A tryptophan on a loop was the landmark of this site on the target, a RES domain-containing protein from Acrocarpospora, and an 83-residue minibinder met it with two helices. All structures and binding outcomes described here were computed predictions, not measurements.

Target sequence: MPVPMPPPSCPNSARSDVIPAGTQLWRVHDAEFLPESFNPVQSDPHWGGGRFDSTKLCEPPYSYLYAAHDAGTALAETVMRDIPFSARGECAVPRRAIKGRALSRIELVRDVRVLNLVKPEDFTGVCAKISVIRAEADEYGLTRRWADWLRRKQTWAEGLRWQSNPSMTHLVLIFFGDRCDNGDAVRQVPGSSVPLDDPGYLPELNQALRPYGGYVHPVRKRPDA

Starting binder: GYAEMERLADQAGQATAENVDPYVQGFIKELIIYGNDPARSIRLLRRLERILRRHIREVADDEVEQILRLNLAWVERFIRKLS

That tryptophan, W47, lay among binder Q25, I28, K29 and I32 from helix 2 and W74 from helix 4. Helix 4 also ran from the target's basic R95 and R96, past its P94 and P84, to its acidic E136 and D138. This design was the first baseline, and all mutations were in the binder.

The first mutant combined D62→W and K81→Y in helix 4. D62 had grazed target P218 and R220, while K81 formed a salt bridge with target D138. The predicted complex was much looser than the baseline's. No reliable arrangement emerged; the lost bridge or either bulky ring could have been responsible.

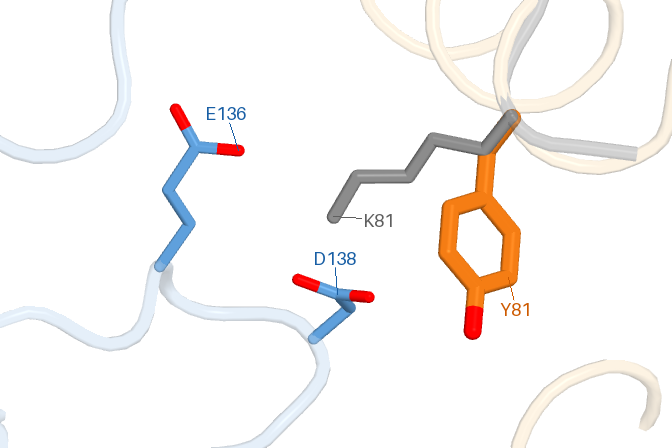
K81→Y laid onto the baseline pose, with the old side chain gray, the new one orange, and target E136 and D138 blue. Throughout, dashed lines are the polar contacts of just the one model drawn; the text goes by what most predictions agree on, which may be fewer bonds.

K29→H and I33→L altered helix 2, where K29 lay against target W47 and paired with D44, and I33 touched target H46. This variant was predicted to bind far worse. It found no definite position, perhaps because histidine, shorter and mostly neutral, replaced lysine poorly, though the leucine may have contributed.

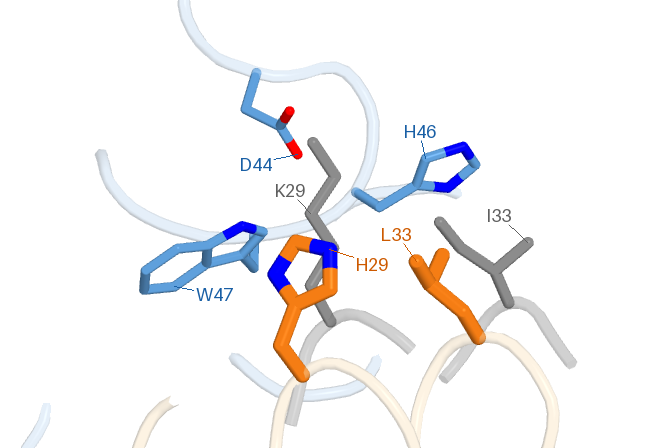
K29→H and I33→L beside target D44, H46 and W47.

L70→V shortened a helix 4 residue that rested on target I83. The mutant was expected to show stronger binding and became the baseline. Valine touched target P94 instead, suggesting that a smaller nonpolar group seated the helix better against these loops.

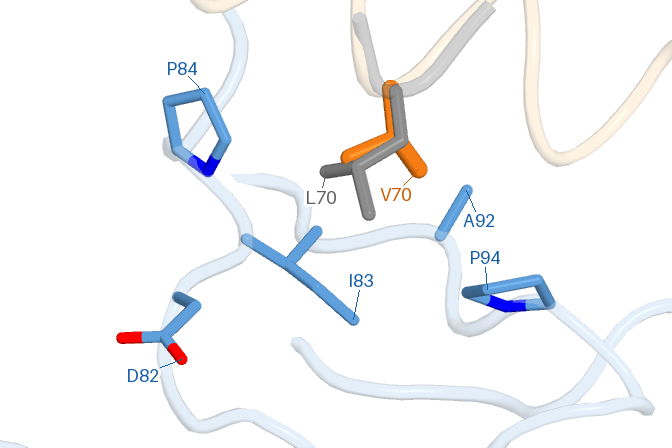
L70→V among target I83, P84, A92 and P94.

K29→Y and D62→Q replaced the lysine on target D44 and W47 and an aspartate now paired with target R95. The modelled association was much weaker than the baseline's, with no settled geometry. Neither neutral replacement could keep its salt bridge, a plausible cause.

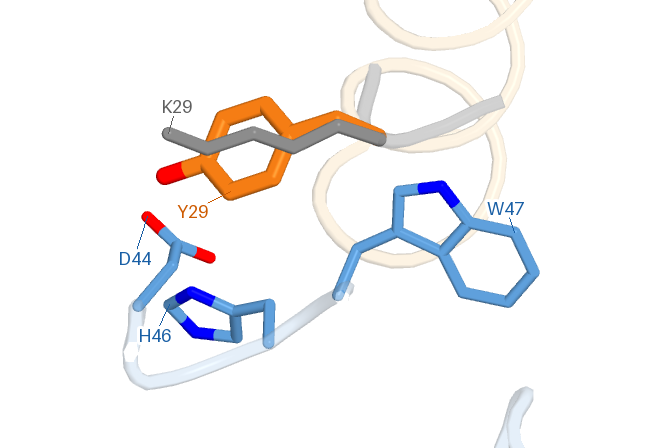
K29→Y overlaid on the baseline near target D44, H46 and W47.

R77→E reversed the charge of a helix 4 residue bridged to target E136. Predicted binding fell far below the baseline. The binder could not be placed reliably, probably because the glutamate was repelled by the target's acidic loop.

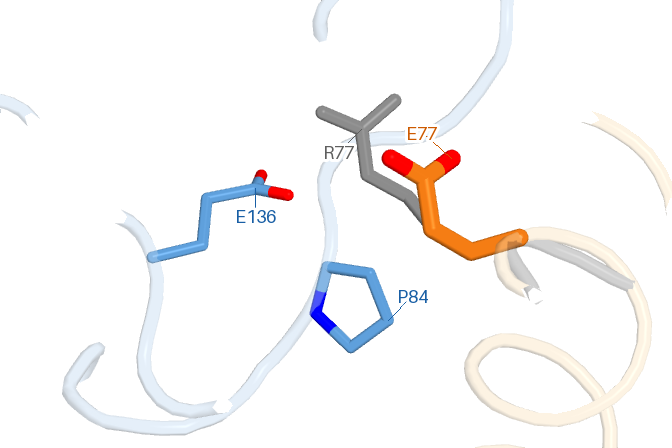
R77→E overlaid on the baseline near target P84 and E136.

I33→R and F78→M changed the residues lying against target H46 and D138, respectively. The computed complex was far looser than the baseline's, and its arrangement was uncertain. Flexible chains may have packed less well than the isoleucine and the ring, but their effects could not be separated.

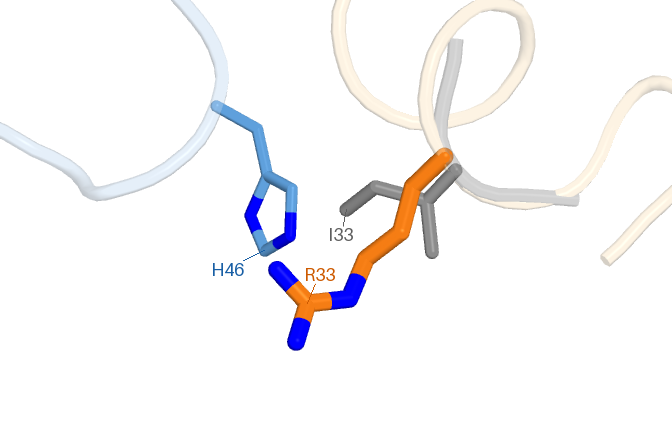
I33→R overlaid on the baseline near target H46.

E63→L and K81→I put hydrocarbon near both ends of helix 4, where E63 had paired with target R95 and K99, and K81 with target E136 and D138. The variant bound much worse in the prediction. No dependable interface formed, likely because nonpolar groups could not complement those charges.

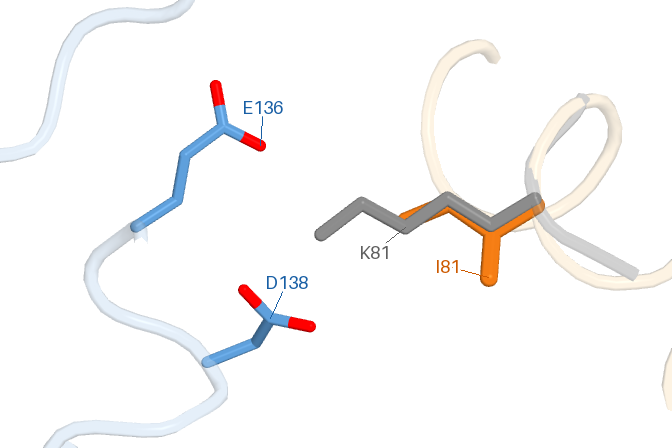
K81→I overlaid on the baseline near target E136 and D138.

E65→K changed a helix 4 glutamate that had bridged to target R222 at the start but had no consistent partner in this baseline. Far weaker binding was predicted, without a clear docking position. No lost contact explained it, though a lysine might have been repelled by nearby target arginines.

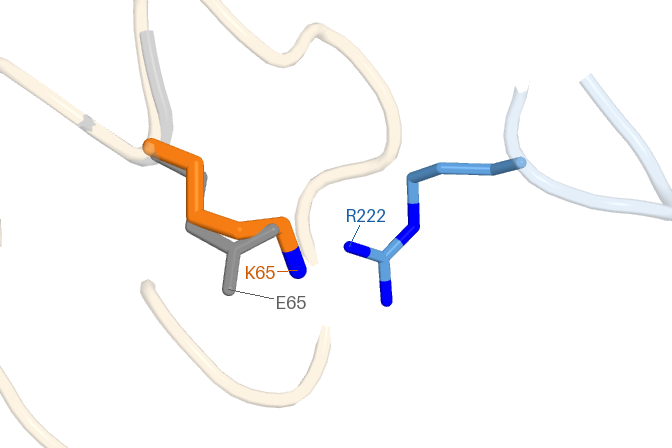
E65→K overlaid on the baseline near target R222.

D61→Q affected a binder loop residue with no lasting hold on the target. The computed association was much weaker than the baseline's. The binder's placement became uncertain, and the contacts offered no explanation.

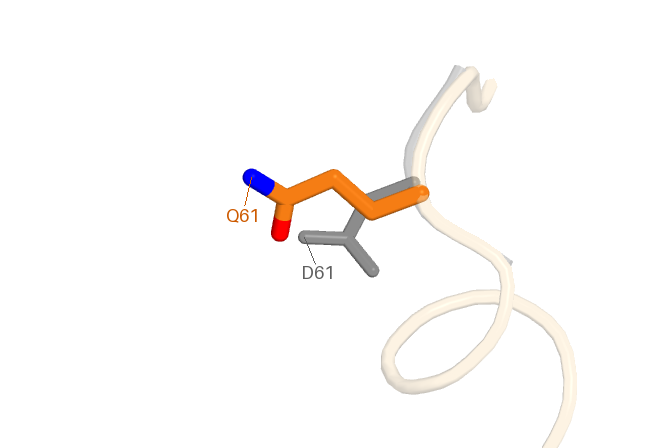
D61→Q overlaid on the baseline, with no target residue near enough to draw.

E63→F and A73→L enlarged the partner of target R95 and K99 and a helix 4 alanine resting on target P84. Modelled binding dropped steeply from the baseline. No convincing complex resulted, which could reflect lost salt bridges, crowding at the proline, or both.

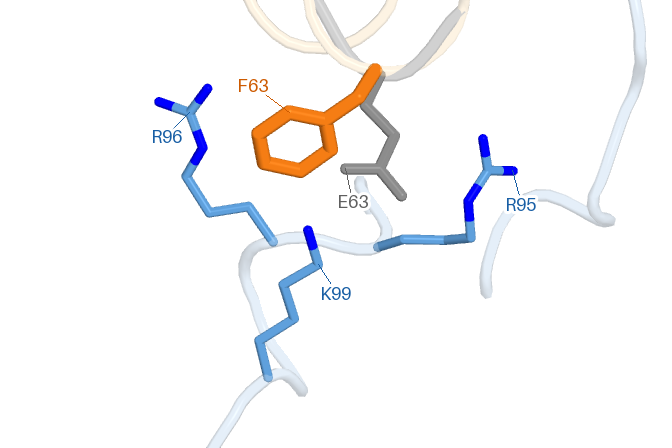
E63→F overlaid on the baseline near target R95, R96 and K99.

I67→N and R77→Y replaced a helix 4 isoleucine lying against target P94 and R96 and the arginine paired with target E136. The predicted complex was tighter, and both mutations joined V70 in the baseline. N67 touched and hydrogen-bonded to target R96, while Y77 lay along target E136 and D138 and hydrogen-bonded to the latter. Each plausibly suited its charged neighbors by combining packing with a polar contact, but neither could be credited alone.

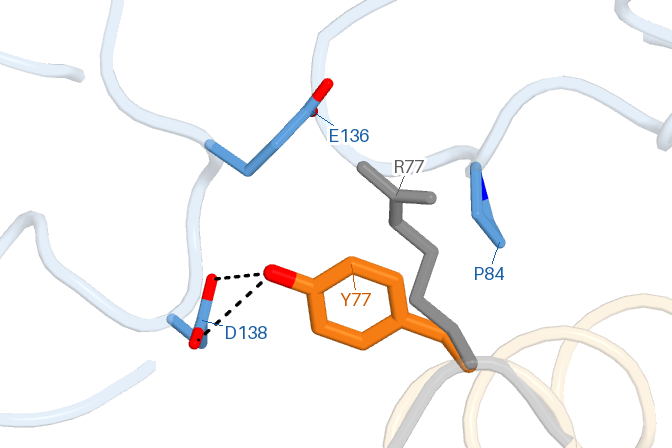
R77→Y beside target P84, E136 and D138.

E63→D and A73→Y shortened the acid bridged to target R95 and K99 and enlarged the alanine on target P84. This variant was modelled as binding far worse than the baseline, and it had no well-defined position. Since the charge was retained, shorter reach or crowding by the tyrosine seemed the likelier causes.

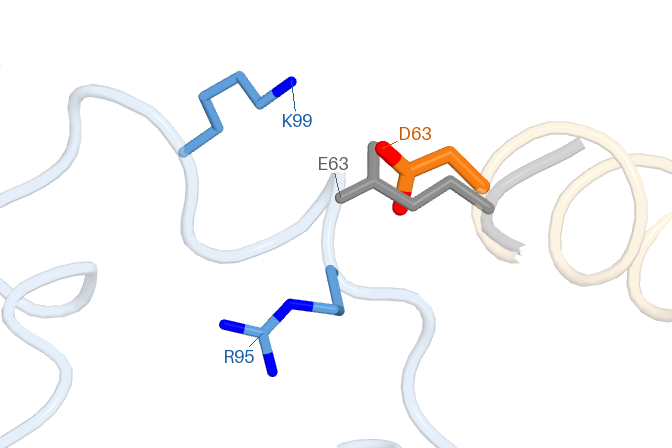
E63→D overlaid on the baseline near target R95 and K99.

D61→S came with E65→D. D61 still lacked a regular partner, whereas E65 again bridged to target R222 in this baseline. The mutant was expected to bind more strongly, and both mutations were carried forward. Neither new residue held a persistent contact. Elsewhere, binder R80 gained a hydrogen bond to target S86, and binder W74 stopped packing against target D82 while keeping its hydrogen bond to that backbone. Helix 4 may have shifted a little, but the local contacts did not explain the gain.

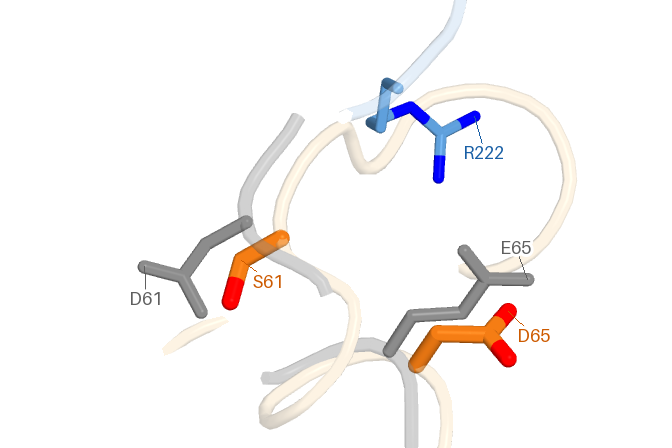
E65→D and D61→S, shown with target R222.

I28→V and F78→A trimmed side chains that touched target W47 and D138, respectively. The predicted association was far weaker than the new baseline's. No trustworthy arrangement remained, presumably because one or both truncations removed useful packing.

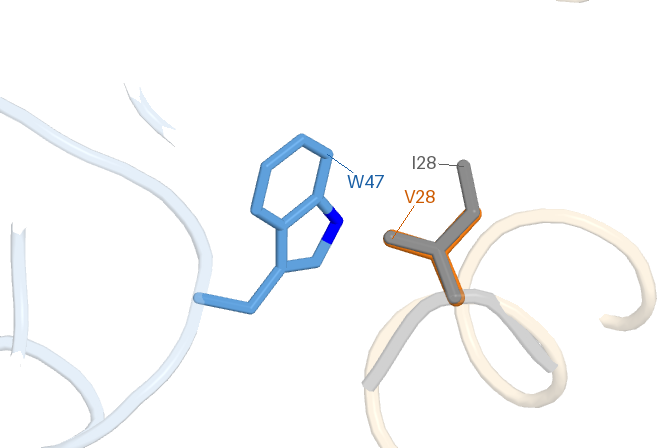
I28→V overlaid on the baseline near target W47.

I32→A and N67→T changed the isoleucine spanning target W47 and D138 and the asparagine bonded to target R96. Computed binding moved sharply downward from the baseline, leaving the interface undefined. Alanine may have left a gap, and threonine may not have reached the arginine.

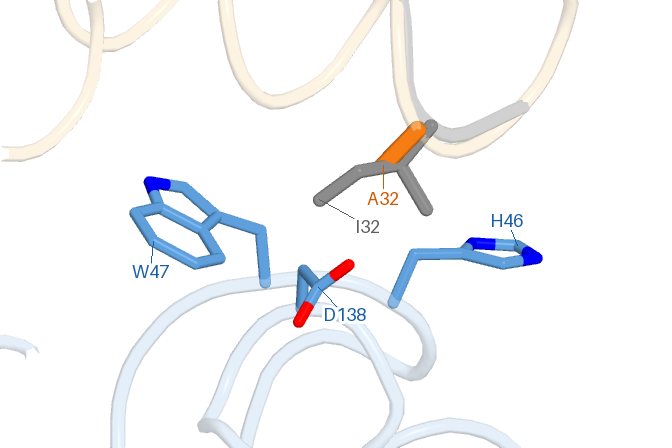
I32→A overlaid on the baseline near target H46, W47 and D138.

V70→Y and Y77→K replaced the valine on target P94 and the tyrosine on target E136 and D138. The modelled complex was much looser than the baseline's and had no clear geometry. Lysine's charge should have suited the acidic loop, so crowding at position 70 or loss of the ring at 77 seemed more likely.

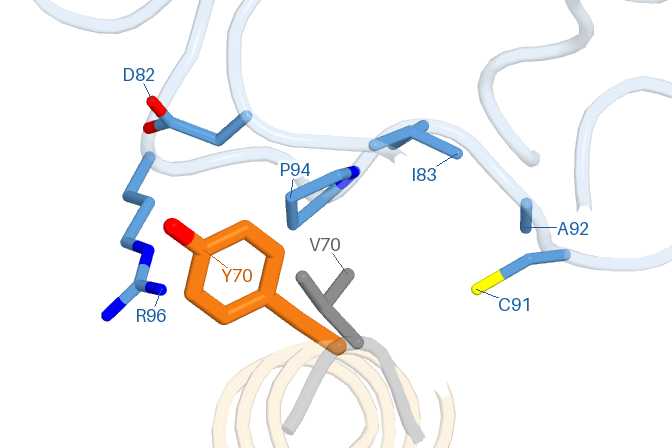
V70→Y overlaid on the baseline near target I83, A92, P94 and R96.

The best design overall carried D61→S, E65→D, I67→N, L70→V and R77→Y. It was predicted to bind far better than the starting binder, through a confidently modelled interface.

Final binder: GYAEMERLADQAGQATAENVDPYVQGFIKELIIYGNDPARSIRLLRRLERILRRHIREVASDEVDQNLRVNLAWVEYFIRKLS

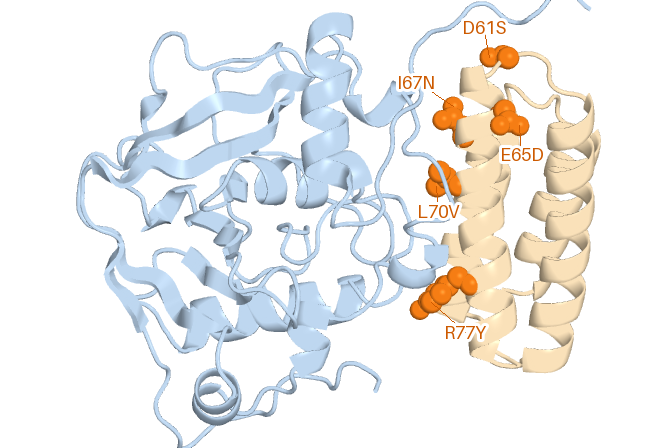
The final complex, with the target pale blue, the binder pale orange, and side chains that differ from the start as orange spheres.

The predictions favored a binder that enclosed target W47 with Q25, I28, K29, I32 and W74, with binder K29 also pairing with target D44 and binder I33 covering target H46. Against target P94 and P84 they favored small nonpolar residues, the binder's V70 and A73. The target's basic stretch, R95, R96 and K99, was best met by binder E63 and the polar Q66 and N67, joined by D21 from helix 2. The target's acidic loop was best met by a hydrogen-bonding aromatic at binder position 77, a phenyl ring at 78 and a positive charge at 81, with binder R80 reaching target S86 nearby.

The clearest things to avoid, each tested alone, were glutamate at binder position 77, lysine at 65 and glutamine at 61. With less certainty, because the mutations came in pairs, the predictions also disfavored bulk at 70 or 73, smaller side chains at 28, 32 or 78, and loss of charge at 29, 63 or 81.